Side-chain swaps in an antibody against a Streptomyces response regulator

The target is a response regulator transcription factor from Streptomyces, possibly one domain of it: MTTLPPARYGTPLTGRELQILVRIAQGRTYAQIAADLGLSTASVCTHVRRLLAKLGARDRAHAVGIGMRTGLIGSHAVIRPGRRWLA

The starting antibody Fv, with its heavy chain (HC) and light chain (LC) each numbered sequentially, is: VH: QVQLVQSGAEVKKPGASVKVSCKASGYTFTDDDINWVRQAPGQGLEWMGWIDPEDGNTNYAQKVQGRVTMTADTSTSTAYMDLRSLRSDDTAVYYCARFLIAVSSGYLDYEDVWGQGTTVTVSS VL: DIVMTQTPLSLSVTPGQPASISCKSSQSLLLLGNPPLLYWYLQKPGQPPQLLIYEASNRFSGVPDRFSGSGSGTDFTLKISRVEAEDVGIYYCMQNDKSPYTFGQGTKVEIK

This is the structural model for those sequences.
Amino acid sequence: MTTLPPARYGTPLTGRELQILVRIAQGRTYAQIAADLGLSTASVCTHVRRLLAKLGARDRAHAVGIGMRTGLIGSHAVIRPGRRWLA
Amino acid sequence: QVQLVQSGAEVKKPGASVKVSCKASGYTFTDDDINWVRQAPGQGLEWMGWIDPEDGNTNYAQKVQGRVTMTADTSTSTAYMDLRSLRSDDTAVYYCARFLIAVSSGYLDYEDVWGQGTTVTVSS
Amino acid sequence: DIVMTQTPLSLSVTPGQPASISCKSSQSLLLLGNPPLLYWYLQKPGQPPQLLIYEASNRFSGVPDRFSGSGSGTDFTLKISRVEAEDVGIYYCMQNDKSPYTFGQGTKVEIK
């Protein structure tokens, strides 16, 4: 089992964290996200804490705002070589 | 270049087990799920489940729940799908895949990539 | 489970003519104001599936502009404006909005 490194500002989101951020932006609750992805609500909470730390977000609404501004969740995201999100 | 390379074809008898490997390269293996999808001869695609290599969590389709174990070895960047108690209707091509992670719109940093497929034949 | 139903299941097309494939989901794939998590794949003979369309209407990198996707809620459509010989294969819609992820039955497209 791979151990999770400490989440820190500027670290790229994992695919799981991005899946969760997209669904937060869609207005889904943690319980809905857990059911949709086949996760426990505790697991969703853990991933949310990690993505907030990585984005430097105060809360979920701020994380969605950052995601839209940086193109992680938006119509105009630009793919950059070797990056999972626009840095 | 992102690639998923699978192990070779298998022939099994009913009641046996099969373990298919899927070696990833060209990206950080722990960043995304590996999905397993199968296709019986002349039939459509059937999702079997995913494994998250970062933490080892899995999600299995109900049809194979209890008979499947998906694992990941981060030291070799290889995912495995172990299907037990094989039946004739498990005869299929088995694919591993890294699906494009959906965002609400726009371009993504990730690729949608499938392995070449592994034929598993279950016959008495 | 969300059941994905494609029509037609088989389509024979004269080269250069348009083609249209329907995909209907048993549950809505939309929440208010968000794109549906609906994908279209092409499986050419002897190959694994390849992505054409994501989020119902976005062409994946390198996909020709003769392919377009549309739809919302439960009704989705893939259109090919002019079918070419290289477009032969089986087309699948797929949803990954809710576990388990599900595919349509497939639509075989042939050139006549």

All structures and effects on binding described here come from computation, not from experiment.

What happens when HC p.Ala102Tyr is paired with LC p.Phe60Tyr? The alanine, in CDR-H3, only grazes target Val22, and the phenylalanine has no lasting contact. Computed binding goes up, and this candidate becomes the current lead. In a shifted pose, HC Tyr102 lies against target Leu18, Val22 and Ile73 and hydrogen-bonds to the Gly74 backbone, while LC Tyr60 makes no steady contact. The large ring probably covers a hydrophobic patch that alanine hardly reaches, though the two swaps are not tested apart.

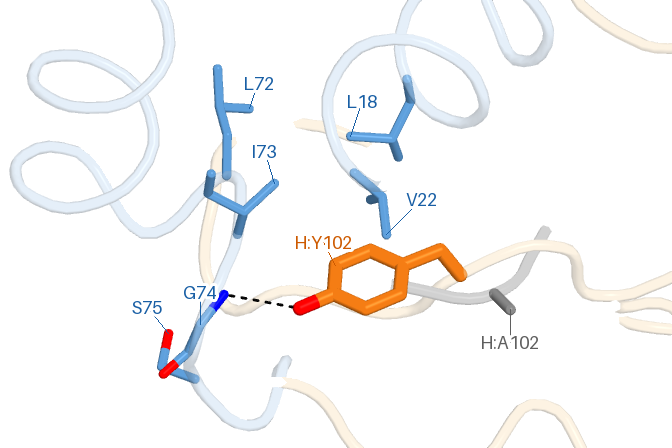
HC p.Ala102Tyr, with the old side chain gray, the new one orange, and target residues including Leu18, Val22, Ile73 and Gly74 blue. The close-ups each come from a single predicted structure, whose polar contacts are dashed; the text goes by what most predictions agree on, which may be fewer bonds.

How does the lead respond to HC p.Ile101Asn with LC p.Ser99Val? The isoleucine rests on target Gly15 and Gln19; the serine touches target Leu37 and shares a backbone hydrogen bond with Asp36. Predicted affinity is lower, so neither swap is kept. HC Asn101 stays on Gly15 and hydrogen-bonds to Gln19, and LC Val99 preserves the serine's contacts. However, the pose moves and HC Tyr102 loses its bond to target Gly74, which may outweigh the local gain.

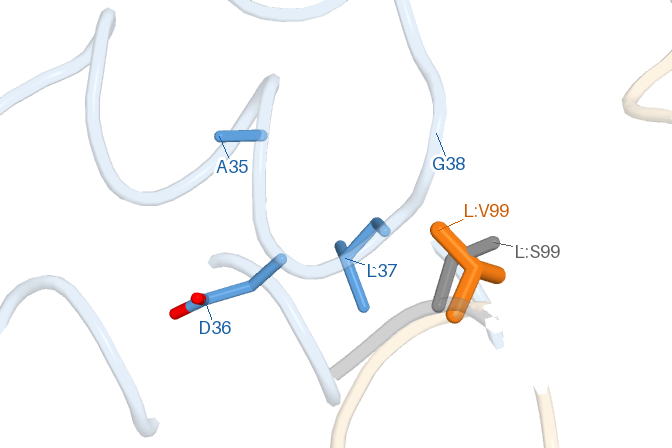
LC p.Ser99Val beside target Asp36 and Leu37.

Suppose HC p.Ile101Asn comes with HC p.Asp31Gly instead, replacing an aspartate whose backbone bonds to that of target Gly15. Does the answer change? Computed binding goes down again, and the lead stands. HC Gly31 merely brushes target Thr14, and Asn101 touches only Gly15. New contacts form elsewhere as the antibody shifts, but HC Tyr102 and Ser104 lose their bonds to the backbone of target Gly74 and Leu72, a plausible cost.

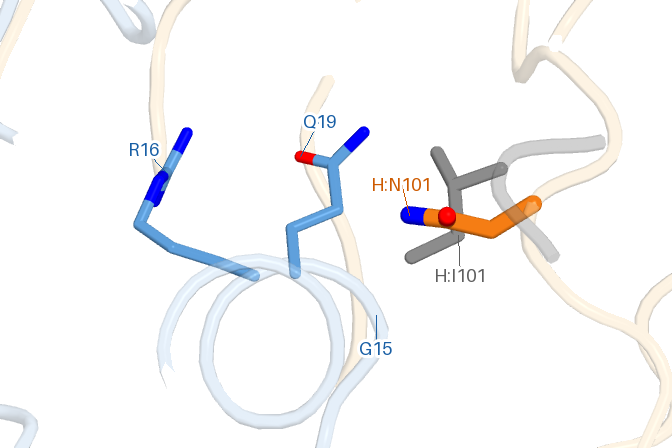
HC p.Ile101Asn near target Gly15 and Gln19, with the old binder laid onto the new pose.

What about HC p.Leu108Tyr and LC p.Pro35Gln, where the leucine skims target Leu13 and the proline has no regular partner? This candidate has higher predicted affinity and takes over as the current lead. HC Tyr108 finds no stable contact, but LC Gln35 reaches target Ser75, and LC Leu31 settles on target Val22. Removing a rigid proline may let CDR-L1 fit more closely, although the credit cannot be assigned to one swap.

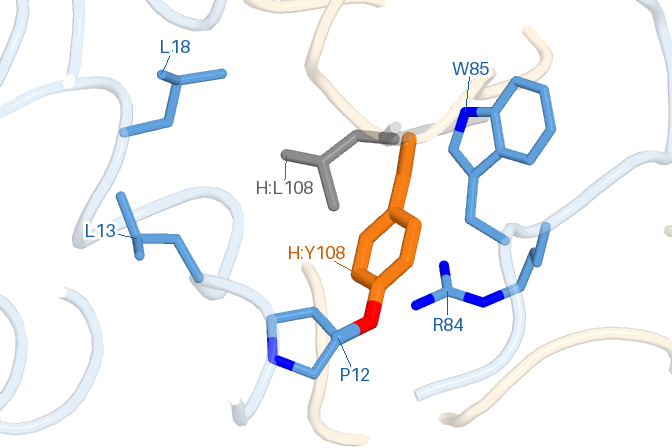
HC p.Leu108Tyr with target Pro12, Leu13 and Leu18.

HC Gly106 shares a backbone hydrogen bond with target Gly71, while HC Tyr107 packs against target Leu13 and Leu72 and bonds to the Leu13 backbone. What follows from HC p.Gly106Ser and p.Tyr107Lys? Computed binding is essentially unchanged, and the lead is retained. HC Ser106 only skirts target Thr70, Gly71 and Leu72, and Lys107 holds on to nothing. The original contacts seem dispensable here, and no new one explains why.

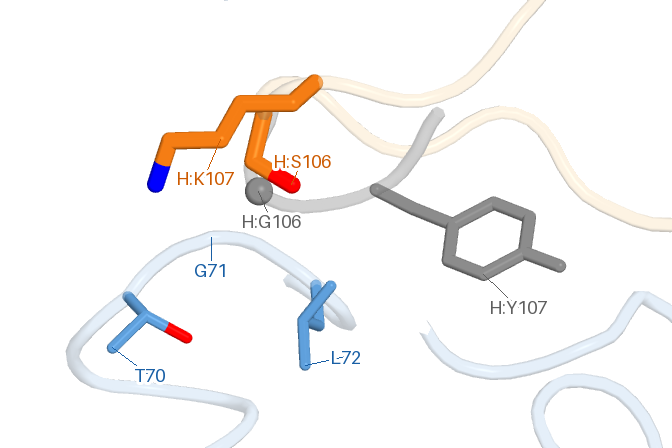
HC p.Gly106Ser and p.Tyr107Lys near target Thr70, Gly71 and Leu72, with the old binder overlaid on the new pose.

Where do HC p.Val103Ile and p.Tyr110Leu take the design? The valine sits against target Ala77 and Ile79, and the tyrosine lightly touches target Leu13, Gly15 and Ile79. Predicted affinity is far lower, and both swaps are dropped. The pose changes, neither new residue keeps a steady contact, and HC Glu54 leaves target Leu4. Isoleucine may be too long for the valine's niche, but the loss of the tyrosine could also contribute.

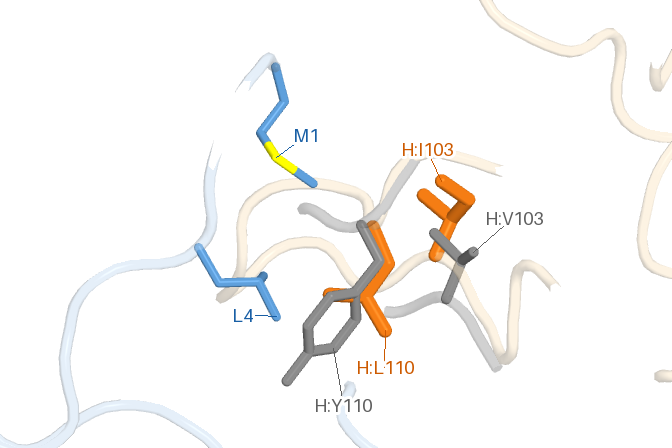
HC p.Val103Ile and p.Tyr110Leu with target Met1 and Leu4, the old binder superimposed on the new pose.

HC Asp52 forms a salt bridge with target Arg16. What does HC p.Asp52Glu do alongside HC p.Tyr110Asp, another swap at that lightly engaged tyrosine? Predicted affinity stays about level, so the lead remains. HC Glu52 keeps the bridge and adds a hydrogen bond to target His47, while Asp110 has no steady partner. In the altered pose, HC Asp55 pairs with target Arg50, but contacts with target Leu4 and Val22 disappear. Gains and losses may cancel, and the tyrosine is evidently replaceable in this setting.

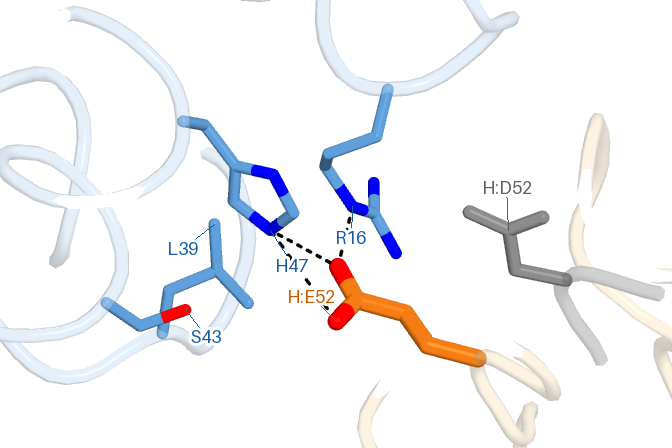
HC p.Asp52Glu with target Arg16 and His47.

HC Ser104 touches target Leu72 and hydrogen-bonds to the backbone of both Gly71 and Leu72. How does HC p.Ser104Asp fare together with HC p.Val103Ile, at the valine on target Ala77 and Ile79? Down goes computed binding, and the candidate is set aside. With the pose displaced, HC Asp104 just grazes Gly71 and Ile103 again loses its contacts. A serine hydroxyl can donate a hydrogen bond to a backbone carbonyl, whereas a charged aspartate cannot, so either swap could be responsible.

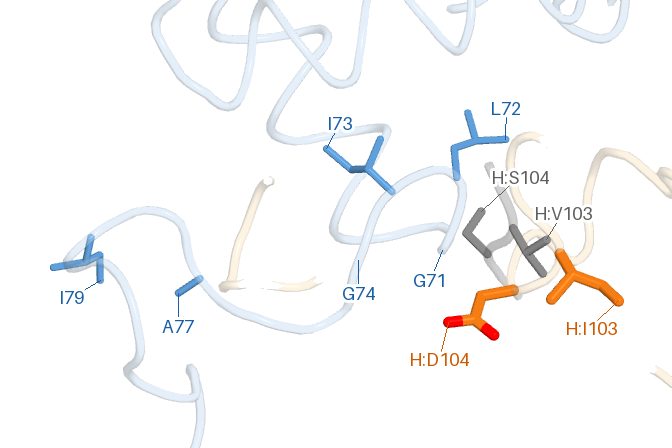
HC p.Ser104Asp and p.Val103Ile among target Gly71, Leu72, Ala77 and Ile79.

What should we expect from HC p.Tyr27Phe and p.Ser105Ile? The tyrosine has no consistent contact, and the serine only brushes target Gly71, His76 and Ala77. Computed binding goes down sharply, leaving the lead in place. HC Phe27 remains unengaged, and Ile105 hardly meets target Thr70 and Gly71. The antibody shifts, gaining contacts through CDR-H1 and CDR-H2, but HC Ser104 loses both backbone partners. A bulky, branched neighbor may disturb the turn that presents that serine.

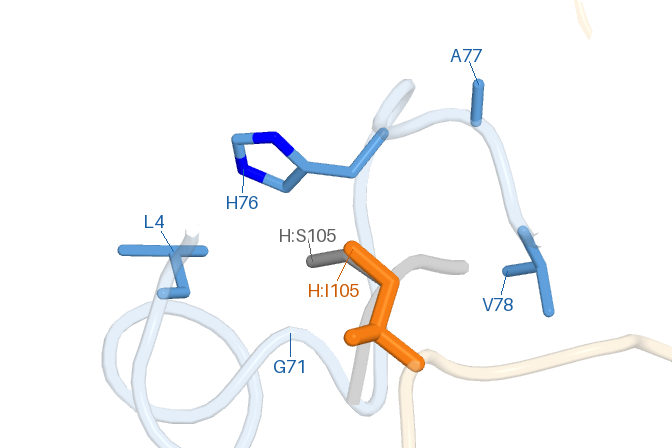
HC p.Ser105Ile near target Gly71, His76 and Ala77.

HC Pro53 has no lasting target contact, and HC Glu54 lies on target Leu4, close to the like-charged Glu17. What comes of HC p.Pro53Ala with p.Glu54Tyr? The candidate's predicted affinity is much lower, and it goes no further. Yet HC Tyr54 packs against target Leu4, His47 and Arg50 and hydrogen-bonds to Arg50, while Ala53 stays out of contact. These contacts do not explain the drop; perhaps the proline helps hold CDR-H2 in shape.

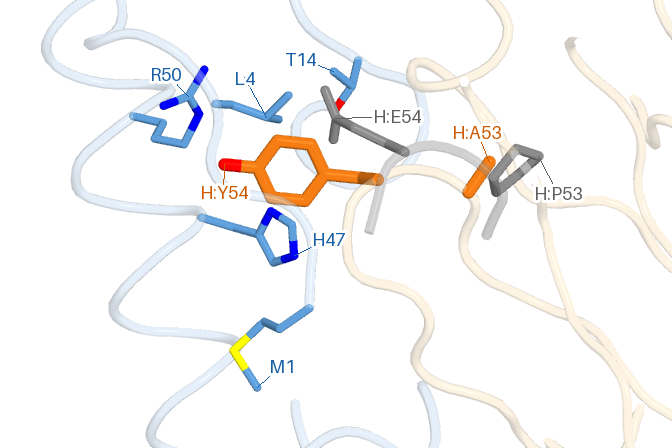
HC p.Glu54Tyr and p.Pro53Ala with target Leu4, His47 and Arg50.

How about HC p.Tyr107Asn with LC p.Ser99Val? The tyrosine engages target Leu13 and Leu72, and the serine meets target Asp36 and Leu37. Computed binding goes up, and both swaps enter the current lead. HC Asn107 only just reaches target Leu18, LC Val99 retains the backbone bond and the packing, and LC Leu32 gains target Gln26. Valine may suit Leu37 better than serine does, but it also appeared in a losing pair, so the combination probably matters.

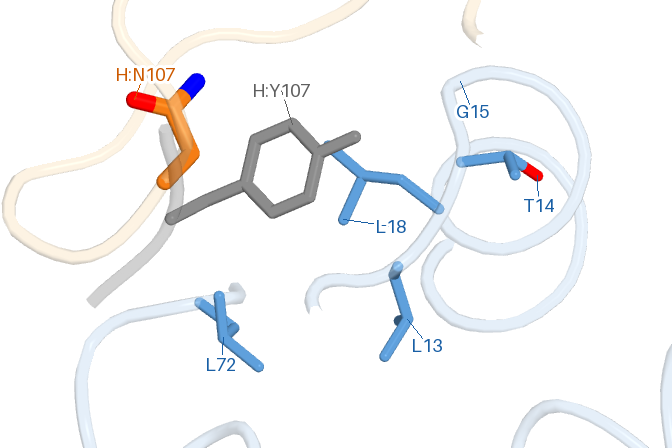
HC p.Tyr107Asn near target Leu13, Leu18 and Leu72.

What is the effect of HC p.Phe99Met and p.Ile101Tyr? The phenylalanine makes no steady contact, while the isoleucine still rests on target Gly15 and Gln19. Predicted affinity is lower by a wide margin, and the lead is unchanged. HC Met99 is no more engaged, Tyr101 touches Gln19 alone, and HC Asp52 loses its salt bridge to target Arg16. The ring may be too large for the space over Gly15, or the phenylalanine may support the loop from within.

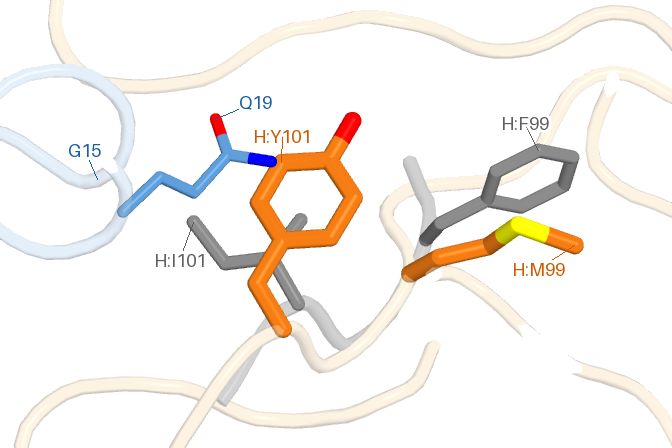
HC p.Ile101Tyr and p.Phe99Met by target Gly15 and Gln19.

HC Tyr102 covers target Leu18, Val22 and Ile73 and bonds to Gly74, whereas HC Tyr110 skims target Leu13 through Gly15 and Leu18. What do HC p.Tyr102Gly and p.Tyr110Val bring? Computed binding goes down steeply, and both tyrosines stay. Neither replacement holds a contact, and the shifted pose loses hydrogen bonds to target Gly71, Leu72 and Gln26. Since position 110 accepted aspartate in another pairing, uncovering the hydrophobic patch beneath Tyr102 is the likelier cause.

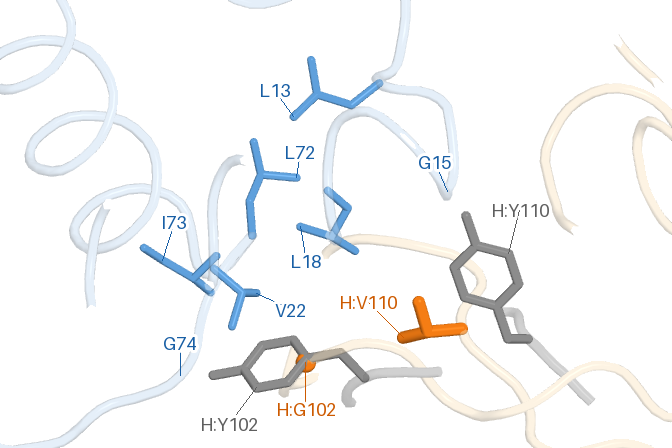
HC p.Tyr102Gly and p.Tyr110Val with target Leu18, Val22, Ile73 and Gly74.

What if HC p.Ile101Asn, at the isoleucine on target Gly15 and Gln19, is joined by LC p.Pro36Tyr, at a proline with no regular contact? Predicted affinity is higher, making this the current lead. HC Asn101 now hydrogen-bonds to the Gly15 backbone, and LC Tyr36 has no steady partner. HC Trp50, Asn59 and Leu100 gain contacts with target Leu37, Gly38 and Ile79, respectively. Asparagine lacked this backbone bond in its two losing candidates, so its value seems to depend on the surrounding swaps and pose.

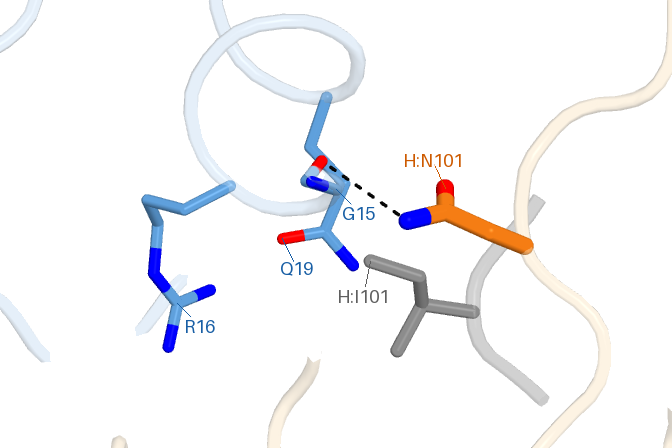
HC p.Ile101Asn beside target Gly15, Arg16 and Gln19.

HC Asp33 forms a salt bridge with target Arg16, and HC Gly106 bonds to the backbone of target Gly71. How do HC p.Asp33Asn and p.Gly106Phe compare? They send computed binding down and are not carried forward. HC Asn33 offers Arg16 only a neutral hydrogen bond, Phe106 trades the backbone bond for packing on target Leu72, and both HC Asp31 and Asn101 lose their bonds to target Gly15. As serine was tolerated at 106, the missing charge or the ring's bulk is the more likely problem.

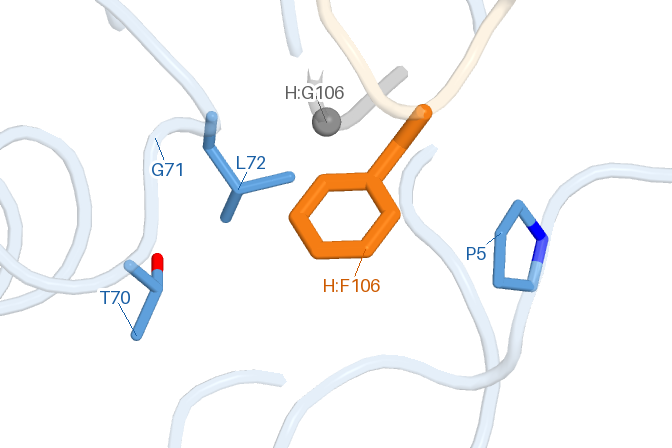
HC p.Gly106Phe near target Thr70, Gly71 and Leu72.

What changes with HC p.Thr58Gly and LC p.Ser61Asn? The threonine grazes target Gly38, and the serine leans on target Pro81. Predicted affinity barely moves, so the lead is kept. HC Gly58 has no steady contact, and LC Asn61 stays on Pro81. The LC gains contacts with target Trp85 and Leu86 while HC Asp52 loses its bridge to target Arg16, changes that may offset each other.

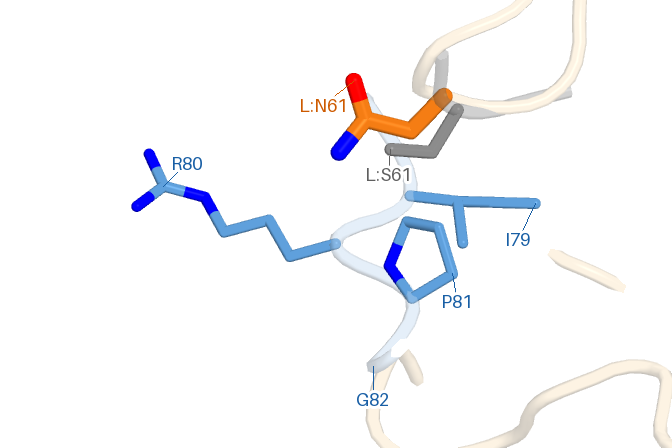
LC p.Ser61Asn with target Ile79 and Pro81.

The best design overall carries HC p.Ile101Asn, p.Ala102Tyr, p.Tyr107Asn and p.Leu108Tyr, with LC p.Pro35Gln, p.Pro36Tyr, p.Phe60Tyr and p.Ser99Val. Its predicted affinity is far higher than that of the starting antibody, and its interface is modelled with confidence: VH: QVQLVQSGAEVKKPGASVKVSCKASGYTFTDDDINWVRQAPGQGLEWMGWIDPEDGNTNYAQKVQGRVTMTADTSTSTAYMDLRSLRSDDTAVYYCARFLNYVSSGNYDYEDVWGQGTTVTVSS VL: DIVMTQTPLSLSVTPGQPASISCKSSQSLLLLGNQYLLYWYLQKPGQPPQLLIYEASNRYSGVPDRFSGSGSGTDFTLKISRVEAEDVGIYYCMQNDKVPYTFGQGTKVEIK

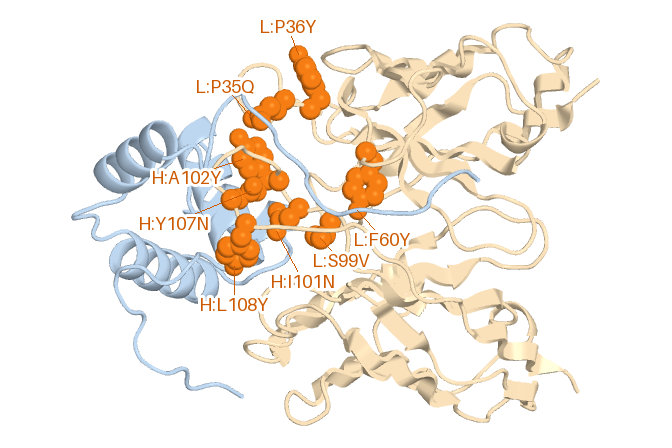
The whole final complex, with the target pale blue, the binder pale orange, and side chains that differ from the start as orange spheres.

So what does this target want from a binder? The predictions favor a CDR-H3 with tyrosine at HC 102 over target Leu18, Val22 and Ile73, a compact valine at 103 against target Ala77 and Ile79, and serine at 104 bonding to the backbone of target Gly71 and Leu72. At HC 101, asparagine is favored when it can bond to the target Gly15 backbone. Acidic residues meet the target's arginines, with HC 33 and 52 at Arg16 and LC Asp97 at Arg23 and Arg28. LC Leu31 and Leu32 cover the helix around target Val22 and Gln26, and LC Val99 sits at target Asp36 and Leu37.

Because every swap comes paired, the cautions are tentative. The predictions argue against stripping the ring from HC 102, adding bulk at HC 101, 103, 105 or 106, placing an acid at HC 104, neutralizing HC Asp33, or replacing HC Pro53 and Glu54 together. Above all, they disfavor gaining contacts elsewhere at the expense of CDR-H3's hold on the target loop from Gly71 to Gly74.